# Shaping a minibinder against a TetR family regulator

The target, a TetR family transcriptional regulator from Bacillales, had this sequence: MAKRKIDFQDLMAETERLLLEKGYDGFHFKLLANRLNVARSTIYEYYASKEELVTAYMINIMNRLTAESEALKPLASPLMHLKELMQIFIKYSQIHQITQMIPLINRDSSPAVKSSIDRLSEEHTRLYQTITDLIEKAKQTDEIRSDIPSSVLARVYFTAIEIPNDDAMNHRDWSELIFQVLYEGMSGTKRS

The starting design, a 64-residue minibinder, had this one: MKIDFLTPSERESAREAVRILKERGLSPKQAEALAKIRAIASSGRILTEEQEQEIRELVEEVQK

The two are predicted to dock like this:
Amino acid sequence: MAKRKIDFQDLMAETERLLLEKGYDGFHFKLLANRLNVARSTIYEYYASKEELVTAYMINIMNRLTAESEALKPLASPLMHLKELMQIFIKYSQIHQITQMIPLINRDSSPAVKSSIDRLSEEHTRLYQTITDLIEKAKQTDEIRSDIPSSVLARVYFTAIEIPNDDAMNHRDWSELIFQVLYEGMSGTKRS
Amino acid sequence: MKIDFLTPSERESAREAVRILKERGLSPKQAEALAKIRAIASSGRILTEEQEQEIRELVEEVQK
Repeated sequence: MAKRKIDFQDLMAETERLLLEKGYDGFHFKLLANRLNVARSTIYEYYASKEELVTAYMINIMNRLTAESEALKPLASPLMHLKELMQIFIKYSQIHQITQMIPLINRDSSPAVKSSIDRLSEEHTRLYQTITDLIEKAKQTDEIRSDIPSSVLARVYFTAIEIPNDDAMNHRDWSELIFQVLYEGMSGTKRS
Repeated sequence: MKIDFLTPSERESAREAVRILKERGLSPKQAEALAKIRAIASSGRILTEEQEQEIRELVEEVQK
């Protein structure tokens, strides 16, 4: 008999849904177990605490975002690379809402939780540096104006990704609109 | 002396951006956020509270 108490993807999907619906403080294993139609003890077989489950979920999403970002083929244009990365970041926009919950998590609840939170912070720093490096390359090709500091443009790029879509359009169209608005402000064709 | 307000060119660019964003069906809050980002990307300057208020007023003006 194949033994499967909870499907991992079902657990991650329902964890995400419940976090987005109830917030961190409204999330607890009793409610999660009811939605998955399992006993609460079944969830505890996989995760000792809500802190461990929630940080494991955050790592899972970050890993998928990173894998897609790293799978991008080398692009001839740094600007096109920035555009493709924005599509991926918008696809994973729930990361923005959920990472805002990190200050509510007791990072000292276990070494695993603390390690996961530290890793999430380091990955965010790496993404910021990747965007900054692409902006520098785009300046070298005159696709982006060189009179504005790259750190400012990278901050703007990440801030733009965090603007809620509110389901106004699909994520691809939303990404195209945001990138268009941002690029028109950064274009190397403007001289003043 | 600080620059407390958008330049005339920055204001016109922000107004045009807000108009286009509203034609795409964005909420006033979304339009305001995007207009602020475009203003920073166009100017290279972090906006002052006065400049942010000016953008909010442009969003309200375009809604008429």

The site on the target was mostly helical. It took in a stretch from Val152 to Glu162 and another from Trp174 to Met186, with Gln97 and Gln100 alongside. Loops supplied the rest, including Arg145, Ile148 and Pro149 in one segment and Ile163 to Asp166 in another.

All structures and binding effects described here were predicted by a model and should not be taken as experimental results. Each variant carried one mutation and was compared with the best design so far. That was initially the starting design, which could not be placed on the target with any certainty.

## The binder's first two helices and their loops

Mutating arginine 24 to aspartate, in the binder's first helix, reduced predicted binding. The change swapped a long, positive side chain for a short, negative one. Neither version had a dependable position on the target, so the loss could not be traced to a contact.

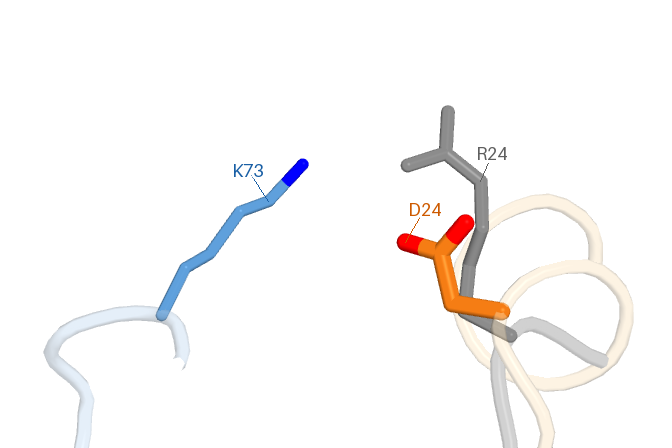
Arginine 24 to aspartate near target Lys73, with the old side chain in gray, the new one in orange and target residues in blue. The close-ups each come from a single predicted structure, whose polar contacts are dashed; a bond that most other predictions lack is treated as absent in the text.

Glycine 44 to histidine, in the loop after the second helix, was predicted to destabilize the complex. The binding mode remained unresolved. Glycine can adopt backbone angles that are costly for other residues, and the loop may have needed that freedom.

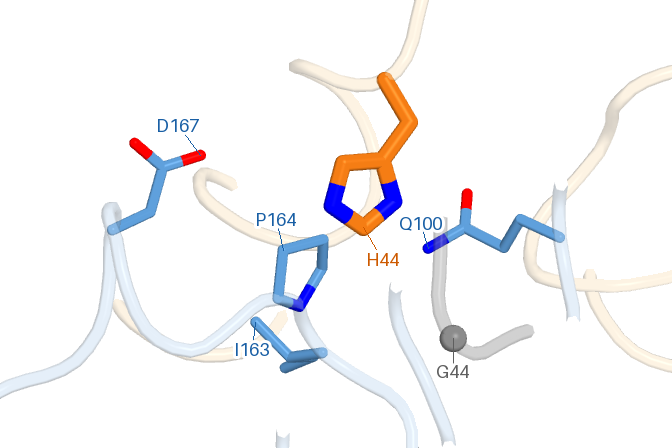
Glycine 44 to histidine, shown with target Gln100, Ile163, Pro164 and Asp167.

With arginine 24 changed to glutamine, predicted affinity was lower. This replacement was neutral and kept more of arginine's length, but it too left the binder without a settled position. Both mutations here removed a positive charge, though there were no reliable contacts to show whether that was the cause.

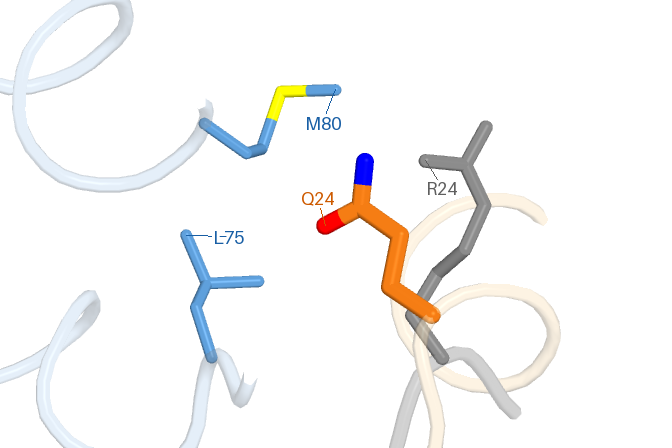
Arginine 24 to glutamine, shown with target Leu75 and Met80.

Glutamine 30 to leucine, early in the second helix, reduced predicted binding. It replaced an amide that could form hydrogen bonds with a hydrocarbon of similar size. The placement was uncertain before and after, leaving no structural explanation.

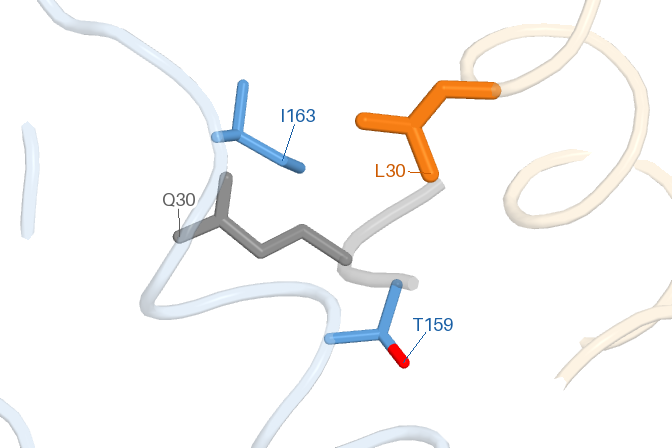
Glutamine 30 to leucine, shown with target Thr159 and Ile163.

Changing leucine 26 to phenylalanine, in the loop between the first two helices, lowered predicted affinity. The position stayed hydrophobic but took on a larger, rigid ring. The model still offered no trustworthy arrangement in which to judge the fit, and the starting design remained the best so far.

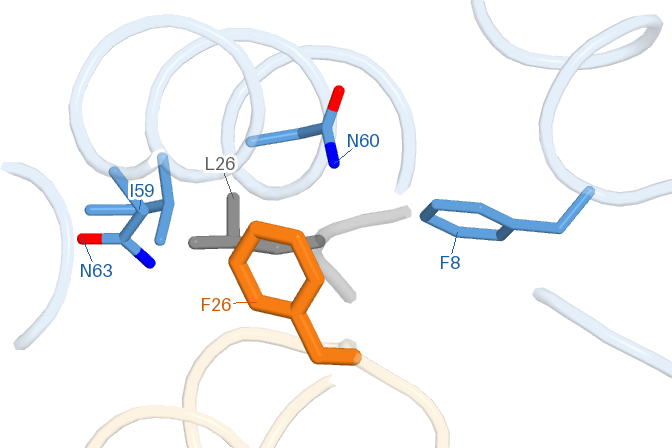
Leucine 26 to phenylalanine, shown with target Phe8, Ile59, Asn60 and Asn63.

## The face toward the target's helices

Isoleucine 37 to leucine, in the middle of the second helix, greatly improved predicted binding. The binder now took up a well-defined position, with Leu37 resting against the target's Val156, Thr159 and Ala160. Those short side chains offered a largely nonpolar surface, well suited to an aliphatic partner.

Isoleucine and leucine have the same atoms, so the difference presumably lay in shape. Isoleucine branches right beside the backbone, whereas leucine branches one carbon farther out and is more readily accommodated in a helix. Either feature could have helped seat the helix against the target. This variant became the best design so far.

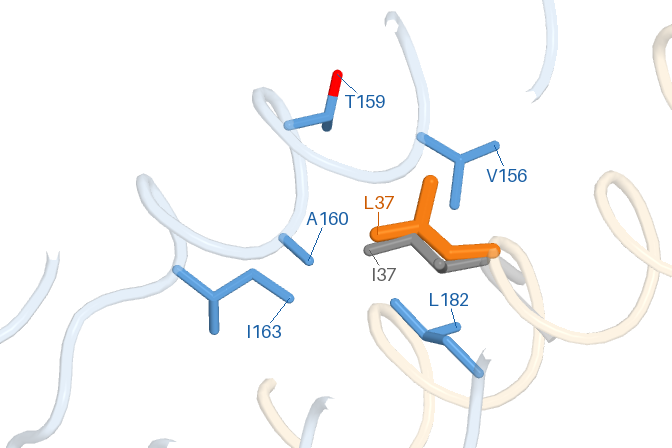
Isoleucine 37 to leucine, shown with target Val156, Thr159, Ala160, Ile163 and Leu182.

Leucine 34 to glutamate, about one helical turn away, was predicted to destabilize the complex severely. Leu34 had lain against the target's Ile163 and Ile178, and with glutamate the binder lost its defined placement. Burying a carboxylate between isoleucines would strip it of water without supplying a polar partner, which was a likely source of the penalty.

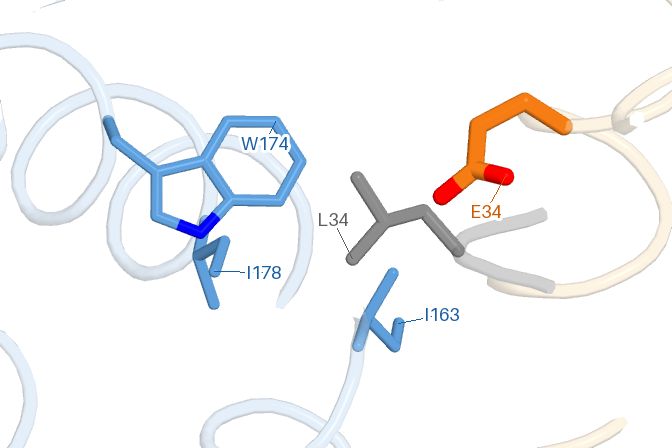
Leucine 34 to glutamate, superposed on the earlier design's pose, with target Ile163, Trp174 and Ile178.

Predicted affinity was far lower when leucine 21, in the first helix, was mutated to alanine. The leucine had touched the target's Leu177, whereas the alanine variant could not be docked reliably. A methyl group offered much less reach and hydrophobic surface. The truncation may also have loosened the packing between the binder's own helices.

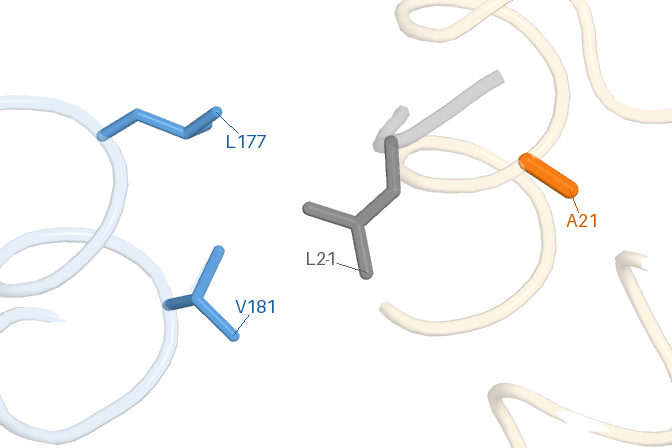
Leucine 21 to alanine, superposed on the earlier design's pose, with target Leu177 and Val181.

Leucine 26 to threonine sharply reduced predicted binding. From its loop, Leu26 had covered the target's Trp174 and Leu177, and no clear binding mode survived the change. Threonine was shorter and brought a hydroxyl to a greasy surface. Since phenylalanine had also fared worse, albeit in the starting design, the position appeared to favor leucine's size and shape as well as its hydrophobicity.

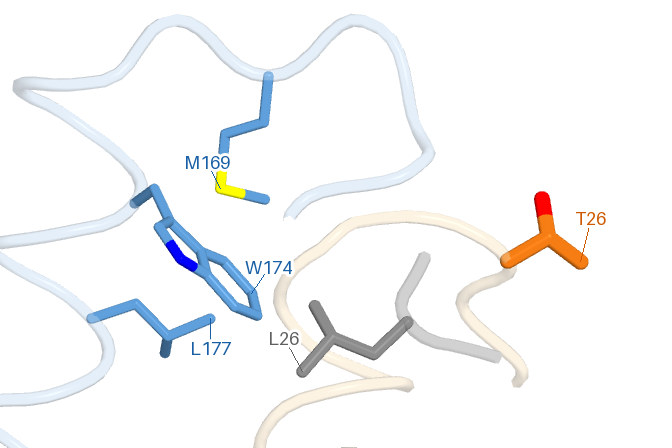
Leucine 26 to threonine, superposed on the earlier design's pose, with target Met169, Trp174 and Leu177.

## Along the second helix and into the following loop

Mutating glycine 44 to leucine lowered predicted affinity by a wide margin. The glycine had only grazed the target's Ile148, Pro149 and Val152. Leucine met Asp147 instead, a poor chemical match for a hydrocarbon.

Contacts shifted elsewhere too. The binder's Gln30 reached target Ile163 and hydrogen-bonded to Asp166, and its Leu34 picked up Val181. Meanwhile, binder Leu21 left target Leu177, and Arg38 lost its hydrogen bond to the backbone of target Val181. Together with the histidine result, this suggested that a bulky side chain at position 44 disturbed the loop or the way the binder sat.

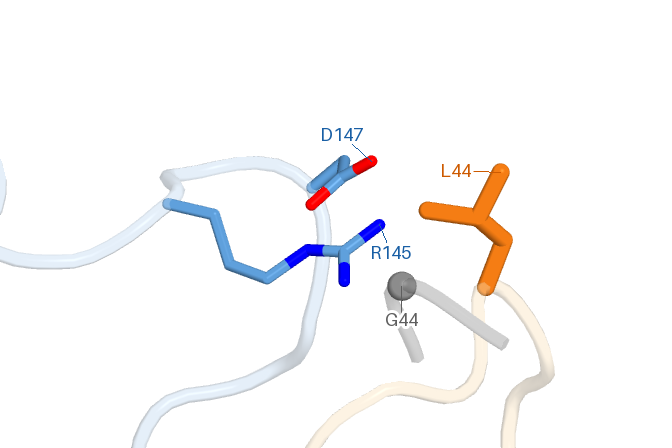
Glycine 44 to leucine, with the old binder superposed on the new pose, beside target Arg145 and Asp147.

Alanine 41 to phenylalanine, late in the second helix, was predicted to destabilize the complex. Alanine had made only glancing contact with the target's Ile148, Leu153, Val156 and Leu182. The ring pressed against Leu153, Val156, Leu182 and Tyr183, while binder Leu21 lost touch with target Leu177. The local chemistry looked suitable, so the new contacts did not explain the loss. The ring may have been too large to let the rest of the binder sit as before.

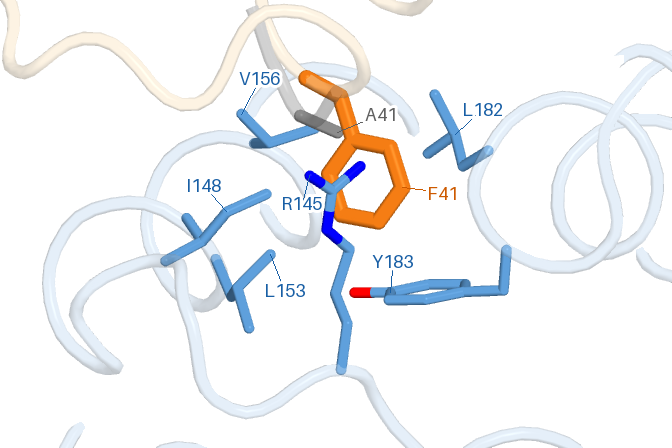
Alanine 41 to phenylalanine, shown with target Arg145, Ile148, Leu153, Val156, Leu182 and Tyr183.

Predicted binding was heavily reduced by leucine 37 to histidine. The fit against the target's Val156, Thr159 and Ala160 gave way to an uncertain placement. Histidine's flat, polar ring was probably wrong in both shape and chemistry for a spot that had distinguished even isoleucine from leucine.

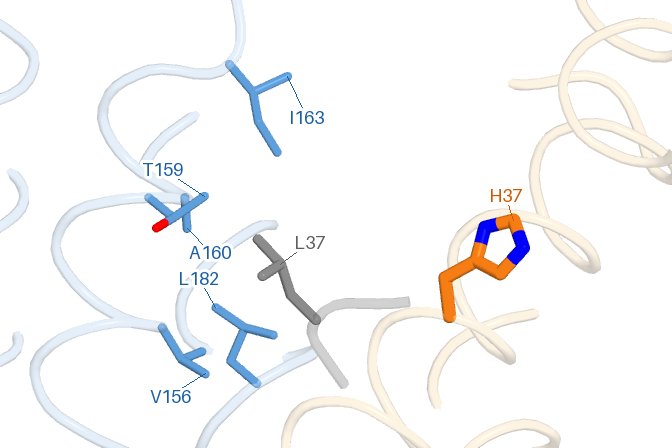
Leucine 37 to histidine, superposed on the earlier design's pose, with target Val156, Thr159, Ala160, Ile163 and Leu182.

Serine 42 to glutamine, near the end of the second helix, improved predicted binding. Both residues made a backbone hydrogen bond to the target's Arg145, so the local contact did not account for the gain. Elsewhere, the binder's Arg24 formed a hydrogen bond to target Gln180, its Leu34 reached Leu182, and its Ala41 settled more closely on Val156. The contact between binder Leu21 and target Leu177 disappeared, so it was evidently not essential in itself.

Glutamine favors a helical backbone more than serine does, and may have steadied this end of the helix and adjusted its seating. The variant became the best design so far, carrying both Leu37 and Gln42.

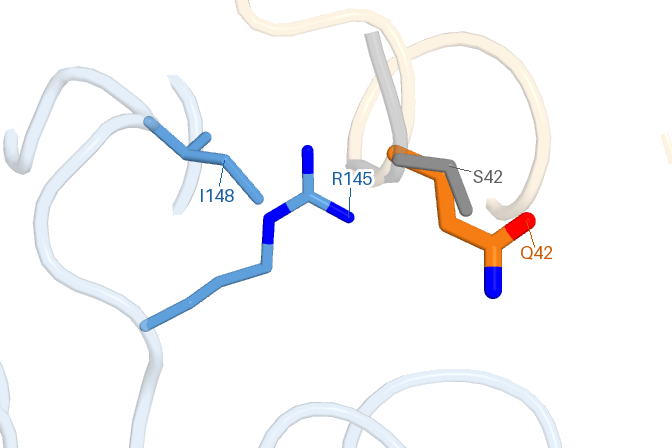
Serine 42 to glutamine, shown with target Arg145 and Ile148.

Alanine 41 to arginine gave a much lower predicted affinity. The methyl group had nestled against the target's Val156, but with arginine the binder no longer had a credible position. Phenylalanine and arginine differ greatly in chemistry and share bulk, which pointed to limited room here. Bringing a charge into hydrophobic surroundings may have made arginine the costlier of the two.

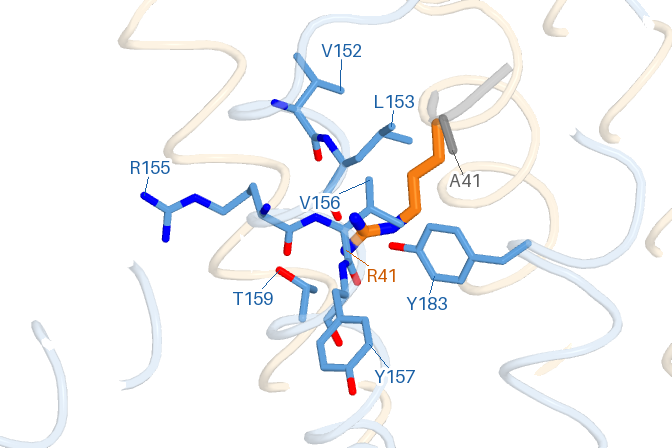
Alanine 41 to arginine, superposed on the earlier design's pose, with target residues including Leu153, Arg155, Val156 and Tyr183.

Replacing arginine 38 with leucine was predicted to destabilize the complex strongly. Arg38 had both leaned on the target's Val181 and hydrogen-bonded to its backbone, and the variant's binding mode was unresolved. Arginine can lay its hydrocarbon stem on a nonpolar side chain while its tip donates a hydrogen bond to a carbonyl. Leucine could offer only the nonpolar part, with less reach, and that was apparently not enough.

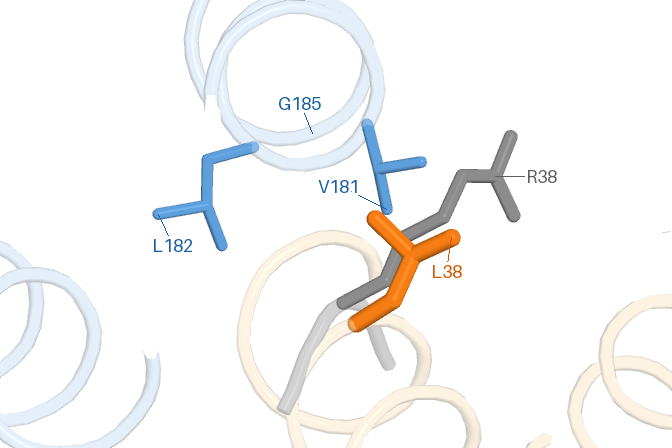
Arginine 38 to leucine, shown with target Val181, Leu182 and Gly185.

## The third helix and the center of the interface

Glutamate 52 to tryptophan, in the binder's third helix, raised predicted affinity substantially. Glu52 had formed a salt bridge with the target's Arg155. Tryptophan instead lay against both Arg155 and Val156, and the binder's Glu49, about a turn earlier, took up a salt bridge with the arginine.

The complex thus kept an ion pair while gaining nonpolar contact, which plausibly explained the improvement. A broad indole ring suits an arginine, since it can cover the aliphatic stem and interact favorably with the charged end. Trp52 joined Leu37 and Gln42 in the best design so far.

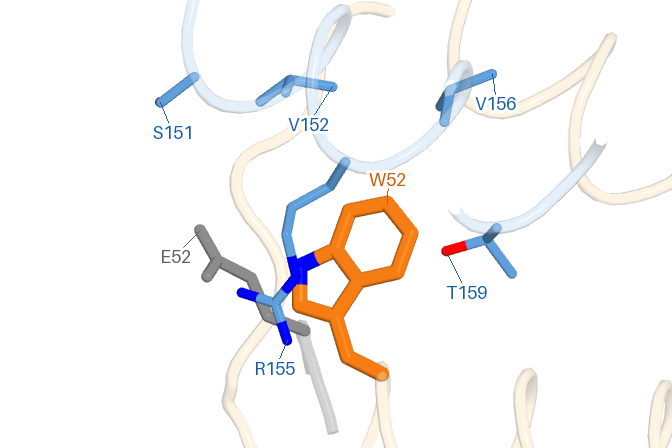
Glutamate 52 to tryptophan, shown with target Ser151, Val152, Arg155, Val156 and Thr159.

With glutamate 60 mutated to histidine, farther along the third helix, predicted binding was essentially unchanged. The glutamate had just brushed the target's Gln100. Histidine made fuller contact with it and added a hydrogen bond to target Glu162. At the edge of an interface, such bonds often do little more than replace bonds to water, which may be why these earned nothing. Glu60 was retained.

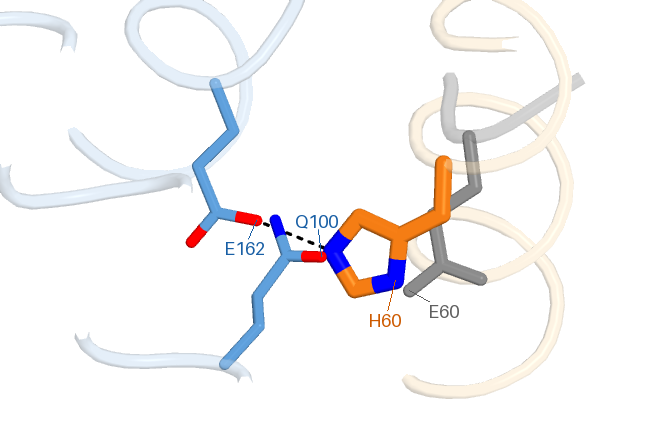
Glutamate 60 to histidine, shown with target Gln100 and Glu162.

Leucine 37 to tyrosine reduced predicted binding drastically. Leucine had still been seated on the target's Val156, Thr159 and Ala160, and tyrosine left the binder without a reliable placement. Its long ring and hydroxyl probably could not be accommodated there. Isoleucine, histidine and tyrosine had each fared far worse than leucine, consistent with a space that selected closely for shape.

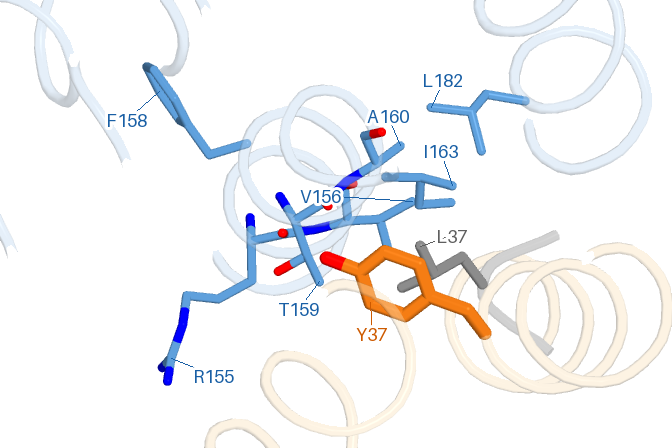
Leucine 37 to tyrosine, superposed on the earlier design's pose, with target residues including Val156, Thr159, Ala160 and Ile163.

## The interface as a whole

The best design overall combined isoleucine 37 to leucine, serine 42 to glutamine and glutamate 52 to tryptophan. It had a well-defined modelled interface and far higher predicted affinity than the starting design.

Its sequence was: MKIDFLTPSERESAREAVRILKERGLSPKQAEALAKLRAIAQSGRILTEEQWQEIRELVEEVQK

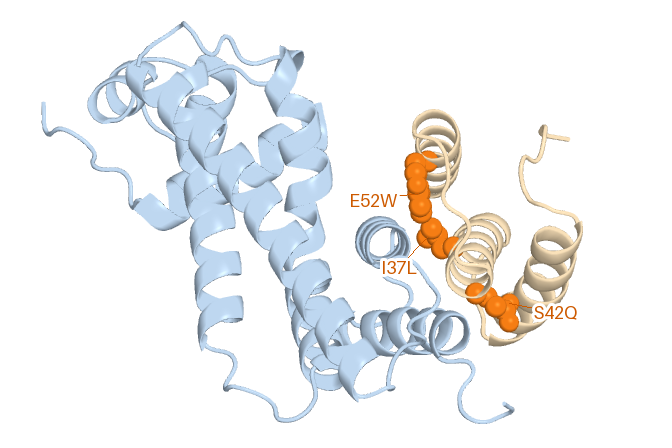
The final complex, with the target in pale blue, the binder in pale orange and the side chains that differ from the start as orange spheres.

The predictions favored an aliphatic center on the binder's second helix. Leu37 fitted the target's Val156, Thr159 and Ala160, while Leu34 covered Ile163, Ile178, Val181 and Leu182, and a small Ala41 left room beside Val156. Leu26 extended this surface over target Trp174 and Leu177. Leucine was also preferred at position 21, perhaps to support the fold.

Around that center, the predictions favored a long, hydrogen-bonding arginine at 38 against target Val181, glutamine at 42 and glycine at 44. Target Arg155 was best served by tryptophan at 52, with Glu49 supplying the opposite charge. The binder's Gln30 hydrogen-bonded to the backbone of target Pro164 and Asn165. Its Ala33, Ile46, Val59, Val62 and Gln63 also touched the target but were never varied.

The changes to avoid, by these predictions, were a negative charge at 34, rings or branching next to the backbone at 37, bulk at 41 or 44, shortening the leucines at 21 and 26, and removing the arginines at 24 and 38. Added contacts were not enough on their own: the model favored side chains that matched the size, shape and polarity of the surface they met.